Q: What surface does this antibody Fv cover on its target, a PadR N-terminal domain-containing transcription regulator from a Thermoprotei archaeon?

Target: MCYSDKYCRGPHLIKDIPVRGLMRIAILSIIKQKPVYGSEIHQIVRNKIGLDVPKSIIYILLRRMERNGFIISNWDVSGSGPAKRVYRITDMGLEYLNDSIDRLRKVVPIISNIIDIFEKGDRNE

Starting Fv: VH: QVQLVESGGGLVKPGGSLRLSCAASGFTRPIKSMSWVRQAPGKGLEWVGRISKPSSGATTDYAAPVKGRFTFSRDDSKNTLYLQMSSLKTEDTALYYCTTFEFDPDGLGLIKFYWGQGTLVTVSS VL: DIQMTQSPSSLSASVGDRVTITCRASQSIGSRLNWYQQKPGKAPKFLIYAASNLAGGVPSRFRGSGSGTDFTLTISSLQPEDFATYYCQQTNILPSTFGQGTKVEIK

A model of the two together, with the target as the first chain:
């Protein structure tokens, strides 16, 4: 029960939103914008989304998504320096991304409503 | 139960026209890209074409033997895919399947593919 | 267009046998290859997508492998319900194309 304390954080419930599903959506959203290198993906996830995960996690997810047919990769040898792996979204990946975004749009207000219920006891003070 | 049901097949003379329908039911999310695949009696599978769902307008892609003679359309309010066939030839004789897919909500990027039972088109003088 | 060539066209096998079917693409398709099973008078059944991923409900005796131009479907211990025609399909470049099929028959 939430009472007197503005920070009704009672049972120390971990508001841990499943990061793995959001990471896939984030990575595909980045790749959809333009073909990108894995290092660019890691930078954008850190800087725009605020998730400080090891690069190895990004590459594991990229490998899984490529195996699942959502992305493809090619070596880019056009620039100076060593060849870099460039990732591109597939037709199936785009369908998956669009479906995932539609579901995410439905979840956001549900999350807001749950938070509002938790905070309900603090309002009429 | 997810289900695809084709209809509209029948006997038609060369040069004739026919309209096939594919009714989708049991899907809980918007129908993804839909395709037609045909199988001539005693022969293998042949891709006929696909229609993507519209993000800004549906795109269609046709196999060379049917391009210019077959037209896809879809009515997402009825979850129905249509195949308008014209200038039919004896080599168009086949069992026509519609297909689509869905992402398993509990799986990490798993894809389920759905096929109807087919509707028979016979082009014979 | 990408031509898909299956080998063999047909084979005879006994229950319990290990069965191997190959599919070769006329150019690289990465891993964008599906496998289907079809029994007479029935619609095709989806087995494997993206070369190696089993569809839900498909028994683990089915295994897909390969990338580029050469792909393999393996049934580790053939069961009575596995006698069917098997098709590969490339989904990398439109128009999508199927192999000619491989009929697996009872010896």
């Amino acid at each position: 029960m939430c009472y007197s304390d503005k920070y009704c954080r009672g049972p120390h419930l971990i508001k841990d939103i499943p990061v793995r599903g959001l990471m896939r959506i984030a990575i595909l959203s980045i790749i959809k914008q333009k073909p990108v290198y894995g290092s660019e993906i890691h930078q954008i996830v850190r800087n725009k989304i605020g998730l400080d995960v090891p690069k190895s996690i990004i590459y594991i997810l990229l490998r899984r998504m490529e195996r699942n047919g959502f992305i493809i990769s090619n070596w880019d040898v056009s620039g100076s320096g060593p060849a870099k792996r460039v990732y591109r979204i597939t037709d199936m990946g785009l369908e998956y991304l669009n479906d995932s975004i539609d579901r995410l749009r439905k979840v956001v207000p549900i999350i807001s409503n749950i938070i509002d219920i938790f905070e309900k006891g603090d309002r009429n003070e | 139960q997810v289900q695809l049901v084709e209809s509209g097949g029948g006997l038609v003379k060369p040069g004739g026209s026919l309209r096939l329908s594919c009714a989708a039911s049991g899907f809980t999310r918007p129908i993804k890209s839909m395709s037609w695949v045909r199988q001539a009696p005693g022969k293998g599978l042949e891709w006929v074409g696909r229609i993507s769902k519209p993000s800004s307008g549906a795109t269609t892609d046709y196999a060379a033997p049917v391009k210019g003679r077959f037209t896809f359309s879809r009515d997402d309010s009825k979850n129905t895919l249509y195949l308008q066939m014209s200038s039919l030839k004896t080599e168009d004789t086949a069992l026509y399947y519609c297909t689509t897919f869905e992402f398993d909500p509990d799986g990490l990027g798993l894809i389920k593919f759905y096929w109807g039972q087919g509707t028979l088109v016979t082009v014979s003088s | 267009d990408i031509q898909m060539t299956q080998s063999p066209s047909s084979l005879s096998a006994s229950v319990g046998d290990r069965v191997t079917i190959t599919c070769r693409a006329s150019q690289s398709i990465g891993s964008r290859l599906n496998w289907y099973q079809q029994k007479p008078g029935k619609a095709p059944k989806f087995l494997i997508y993206a070369a190696s991923n089993l569809a839900g409900g498909v028994p683990s005796r089915f295994r897909g492998s390969g990338s580029g131009t050469d792909f393999t479907l393996t049934i580790s211990s053939l069961q009575p319900e596995d006698f069917a025609t098997y098709y590969c399909q490339q989904t990398n470049i439109l128009p999508s194309t199927f192999g000619q099929g491989t009929k697996v028959e009872i010896k």

A: Mainly a helical stretch from D91 to R103, rich in acids, and a neighboring patch around N68 and F70. All structures and effects here come from comparing computed predictions, not from measurement. Numbering is sequential along each chain; binder residues are marked heavy or light, and unmarked ones are the target's.

Q: Light S31, in CDR-L1, has no steady contact. Is binding preserved with light S31N?

A: Preserved and improved, the prediction says, so this becomes the parent. Light N31 hydrogen-bonds to the E66 backbone, probably because its amide reaches farther than a hydroxyl.

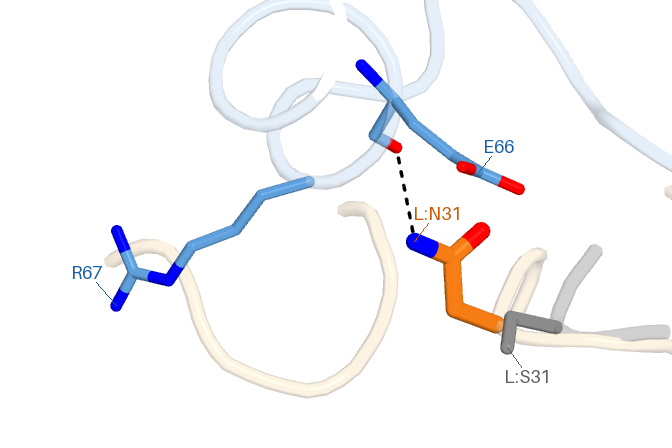
Light S31N beside E66 and R67, with the old side chain gray, the new one orange and target residues blue. Each close-up shows one of several predicted models, with close polar atoms joined by dashes; the text follows the consensus of the predictions, so the two can differ.

Q: Heavy F103, in CDR-H3, packs against F70, M92, E95, Y96 and D99. Verdict on heavy F103M?

A: Predicted to be severely detrimental, with no reliable pose. Flexible methionine presumably cannot replace a broad, rigid ring.

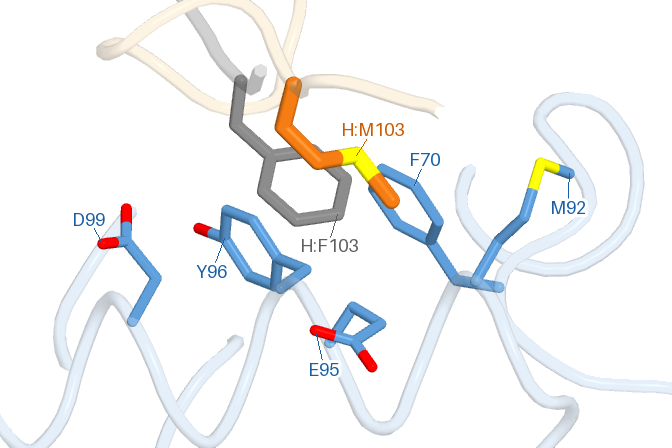
Heavy F103M with F70, M92, E95, Y96 and D99.

Q: Heavy S33 hydrogen-bonds to E95, the heavy P105 backbone bonds to R103, and light R32 rests on T90. What is heavy S33I + heavy P105L + light R32A likely to do to binding?

A: Likely diminish it. The pose shifts: heavy I33 lies against D91, heavy L105 against R103, and light A32 only grazes I72. Losing the E95 bonds may matter, but the mutations cannot be separated.

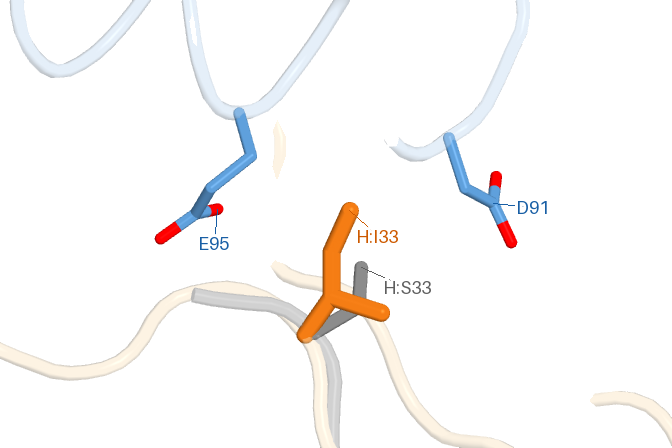
Heavy S33I near D91 and E95, with the old binder laid onto the new pose.

Q: Light N53, in CDR-L2, hydrogen-bonds to R67, including its backbone. Does binding survive light N53L?

A: Predicted binding is reduced. Leucine packs against R67 and N68 but cannot hydrogen-bond through its side chain, which suggests this spot needs a polar partner.

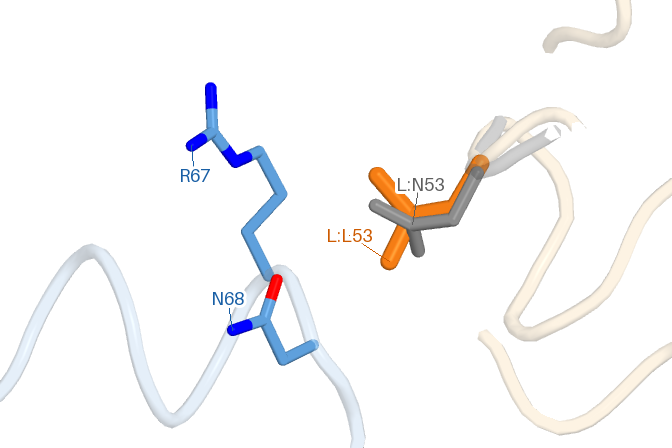
Light N53L with R67 and N68.

Q: Light N31 bonds to the E66 backbone. Verdict on light N31G?

A: Detrimental, as modelled. Glycine makes no steady contact, and a new salt bridge from heavy K53 to D102 does not compensate. As with serine, the missing amide is the likely cause.

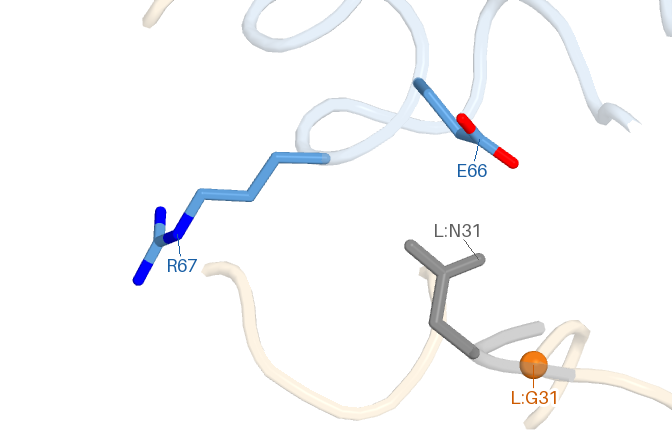
Light N31G with E66 and R67.

Q: Heavy F101 packs on M92 and E95, heavy F103 has its spot by F70 and Y96, and light A50 brushes R67, N68 and G69. What should heavy F101Y + heavy F103L + light A50G do?

A: Likely diminish binding sharply; no dependable pose emerges. Given the methionine result, heavy F103L is the suspect, though the others may contribute.

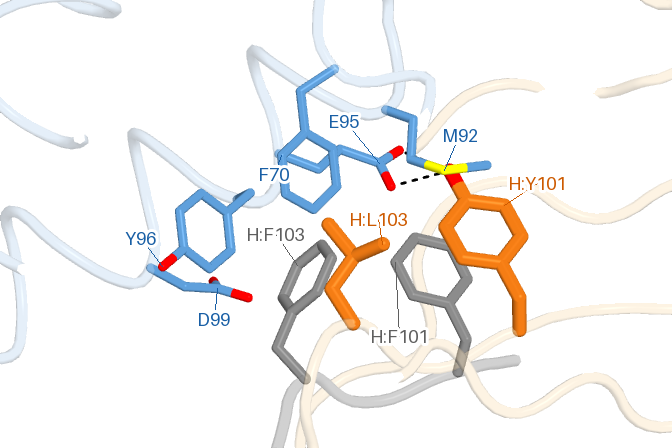
Heavy F103L and heavy F101Y with F70, M92, E95, Y96 and D99.

Q: Heavy P105 bonds to R103 through its backbone. Is binding preserved with heavy P105N?

A: Essentially preserved in the prediction, and the parent stays. Asparagine only skims K15, D16 and R103, so that bond seems dispensable.

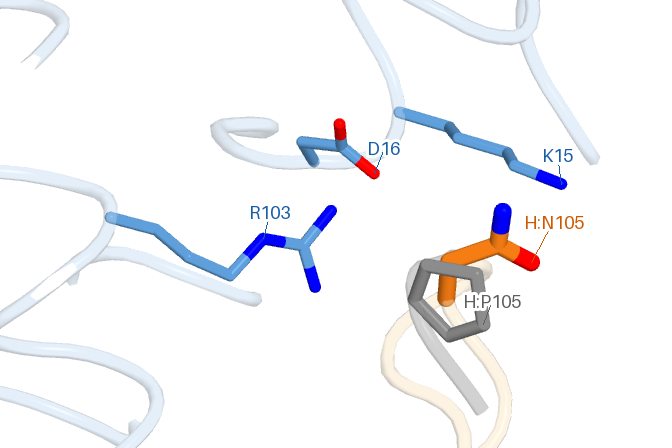
Heavy P105N with K15, D16 and R103.

Q: Heavy K32 salt-bridges D99, heavy K53 grazes E95, N98 and D99, and heavy F101 sits on M92 and E95. Verdict on heavy K32S + heavy K53R + heavy F101E?

A: Computed to be detrimental. In a shifted pose, heavy R53 bridges E95, D99 and D102, but heavy S32 loses the D99 bridge and heavy E101 puts negative charge beside E95. Repulsion and lost packing plausibly outweigh the gains, though no mutation is isolated.

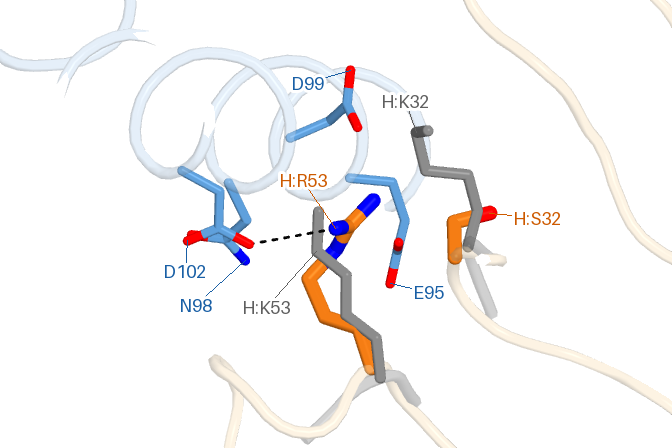
Heavy K53R and heavy K32S with E95, N98, D99 and D102, the old binder laid onto the new pose.

Q: Light R32, in CDR-L1, leans on T90. What is light R32L likely to do?

A: Likely enhance binding, and it is carried forward. Leucine packs on G69 and I72 as well as T90. This uncharged patch probably suits a compact hydrophobic side chain better than a long, charged one.

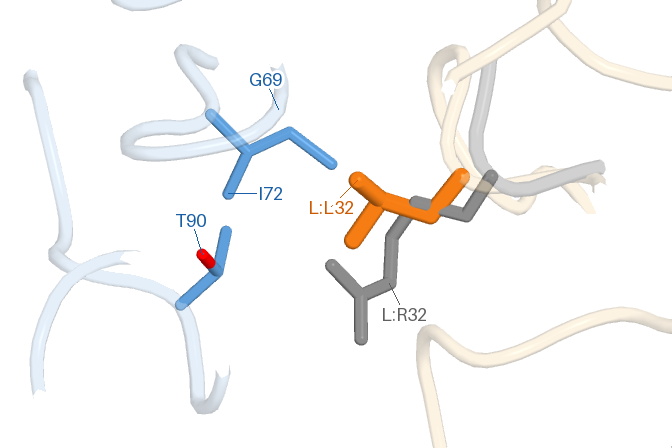
Light R32L with G69, I72 and T90.

Q: Heavy S52 and heavy L110 lack steady contacts, and light G30 just reaches I72. Is binding preserved with heavy S52R + heavy L110P + light G30Y?

A: Predicted binding improves, making this the parent. Heavy R52 salt-bridges D91 and E95, while light Y30 lies across I72 and N74 and hydrogen-bonds to N74. Heavy P110 still has no steady contact. Charge pairing and wider strand coverage could both help; their shares are unknown.

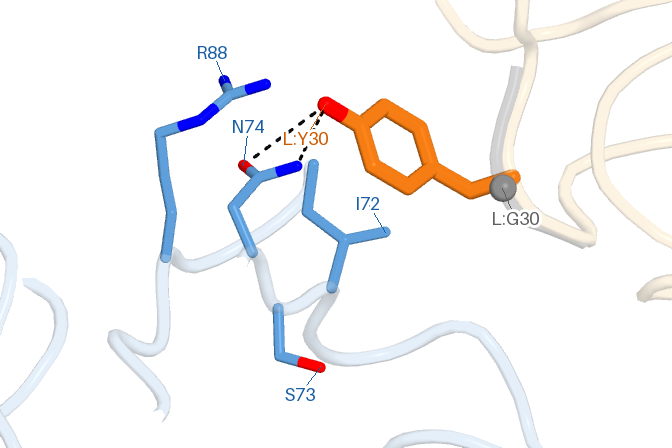
Light G30Y with I72, S73, N74 and R88.

Q: Heavy S56 hydrogen-bonds to N98, heavy I111 packs on M92, and light L94 has no steady partner. Verdict on heavy S56R + heavy I111Y + light L94P?

A: Neutral by prediction, so the parent stays. Heavy R56 packs on the target's L94 and N98, heavy Y111 touches F70 and M92 and bonds to the N68 backbone, and light P94 remains unengaged. Heavy R52 loses its E95 bridge, so gains and losses may cancel.

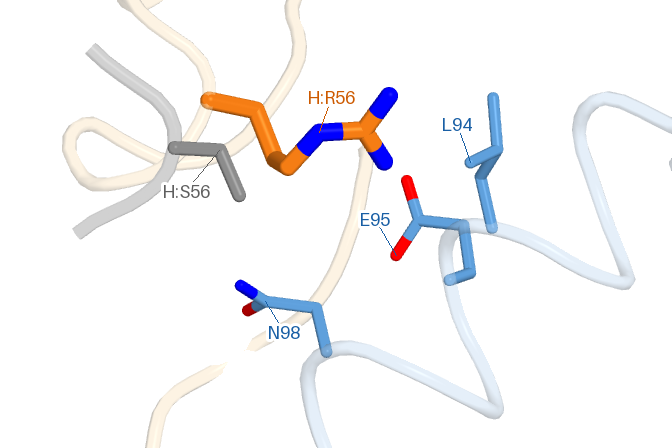
Heavy S56R with the target's L94, E95 and N98.

Q: Heavy F103 still contacts F70, M92, E95, Y96 and D99. What is heavy F103V likely to do?

A: Likely diminish binding. Valine keeps only Y96, again suggesting that the ring is needed to span this site. The contacts do not explain why it fares less badly than methionine.

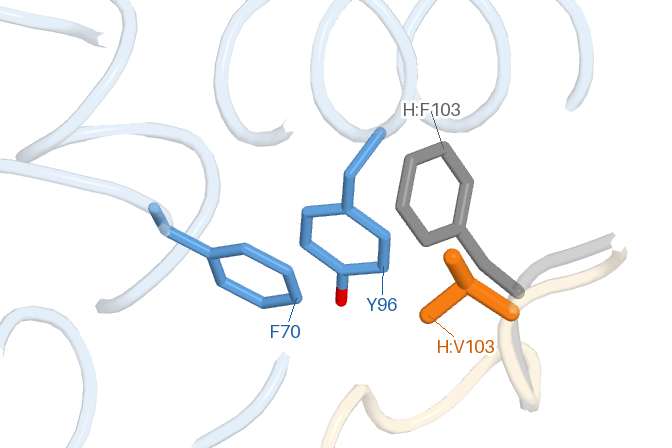
Heavy F103V with F70 and Y96, the old binder laid onto the new pose.

Q: Heavy P105 has its backbone bond to R103. Does binding hold with heavy P105F?

A: Yes, it is predicted to be essentially unchanged, and the mutation is not kept. The bond persists and the ring adds no packing, so the side chain appears to matter little.

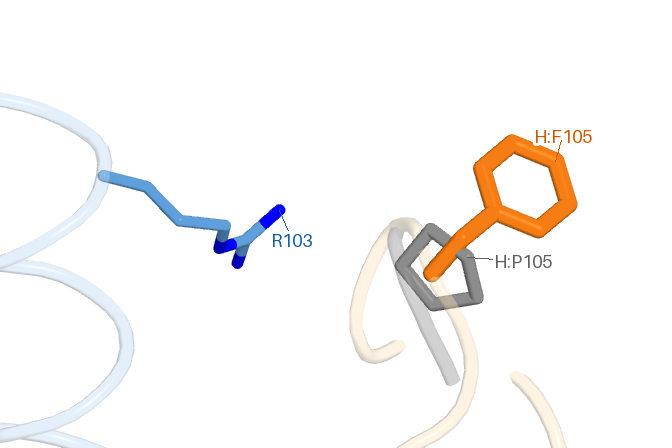
Heavy P105F with R103.

Q: Light L32 covers G69, I72 and T90. Verdict on light L32Q?

A: Neutral, as computed; leucine stays. Glutamine still packs on I72 and T90 and bonds to the G69 backbone, while light N31 loses a bond to the R67 backbone. An uncharged side chain of moderate size may matter more than hydrophobicity itself.

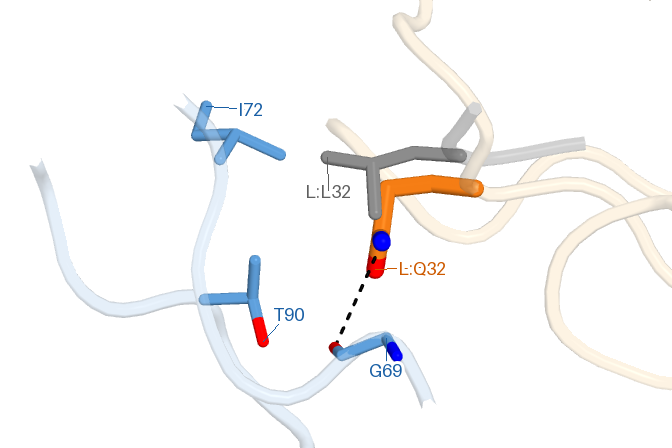
Light L32Q with G69, I72 and T90.

Q: Heavy S33 bonds to E95, heavy F103 spans F70 to Y96 and their neighbors, and light A50 packs on N68. What should heavy S33K + heavy F103T + light A50D do?

A: Likely diminish binding greatly, leaving no trustworthy pose. Losing the ring again could account for it, but the new charges are not tested separately.

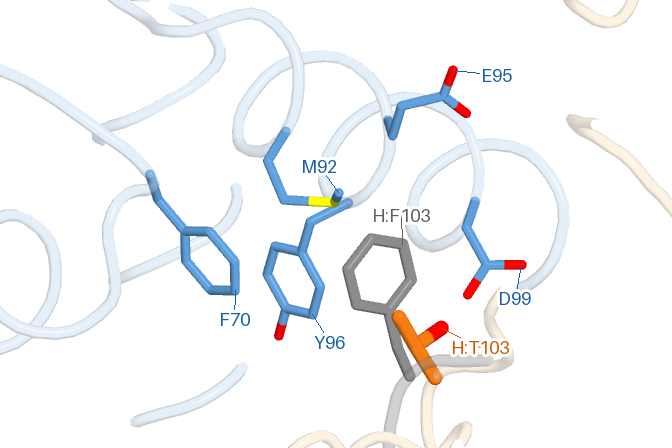
Heavy F103T with F70, M92, E95, Y96 and D99, the variant laid onto the parent's pose.

Q: Light L94, in CDR-L3, makes no steady contact. Is binding preserved with light L94P alone?

A: Essentially preserved in the model, and the parent stands. Proline makes no steady contact either, which probably explains the indifference.

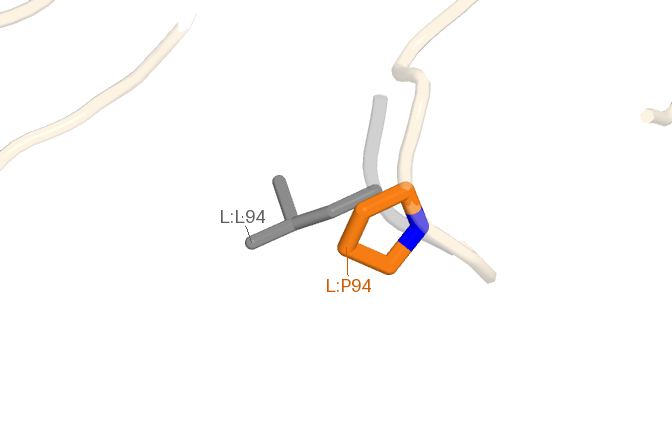
Light L94P, with no target residue close enough to draw.

Q: Which design is best overall?

A: The one with light G30Y + light S31N + light R32L + heavy S52R + heavy L110P. It has a confidently modelled interface and is predicted to bind far better than the start.

Its sequence: VH: QVQLVESGGGLVKPGGSLRLSCAASGFTRPIKSMSWVRQAPGKGLEWVGRIRKPSSGATTDYAAPVKGRFTFSRDDSKNTLYLQMSSLKTEDTALYYCTTFEFDPDGLGPIKFYWGQGTLVTVSS VL: DIQMTQSPSSLSASVGDRVTITCRASQSIYNLLNWYQQKPGKAPKFLIYAASNLAGGVPSRFRGSGSGTDFTLTISSLQPEDFATYYCQQTNILPSTFGQGTKVEIK

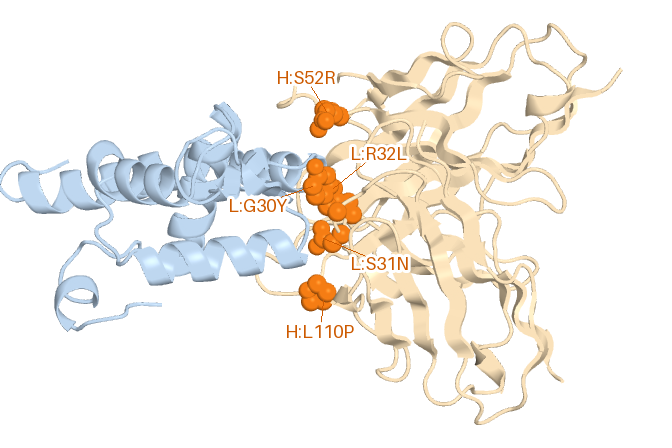
The final complex, target pale blue and binder pale orange, with side chains that differ from the start as orange spheres.

Q: What does this target want from a binder?

A: The predictions favor phenylalanine at heavy 103, against F70, M92 and Y96, with heavy F101 and heavy I111 packing alongside. The acidic helix is met by positive charge: heavy R50 and heavy R52 at D91, heavy R52 also at E95, heavy K32 at D99 and heavy K53 at D102, with heavy S33 bonding to E95. These are not tested singly.

On the light chain, they favor asparagine at 31 and 53 for hydrogen bonds to E66 and R67, leucine or glutamine at 32, and possibly tyrosine at 30 over I72 and N74. Heavy 105 and light 94 tolerate the changes tried on their own. The predictions argue against removing the heavy F103 ring or either of those light-chain amides and, more tentatively, against placing an acid beside E95.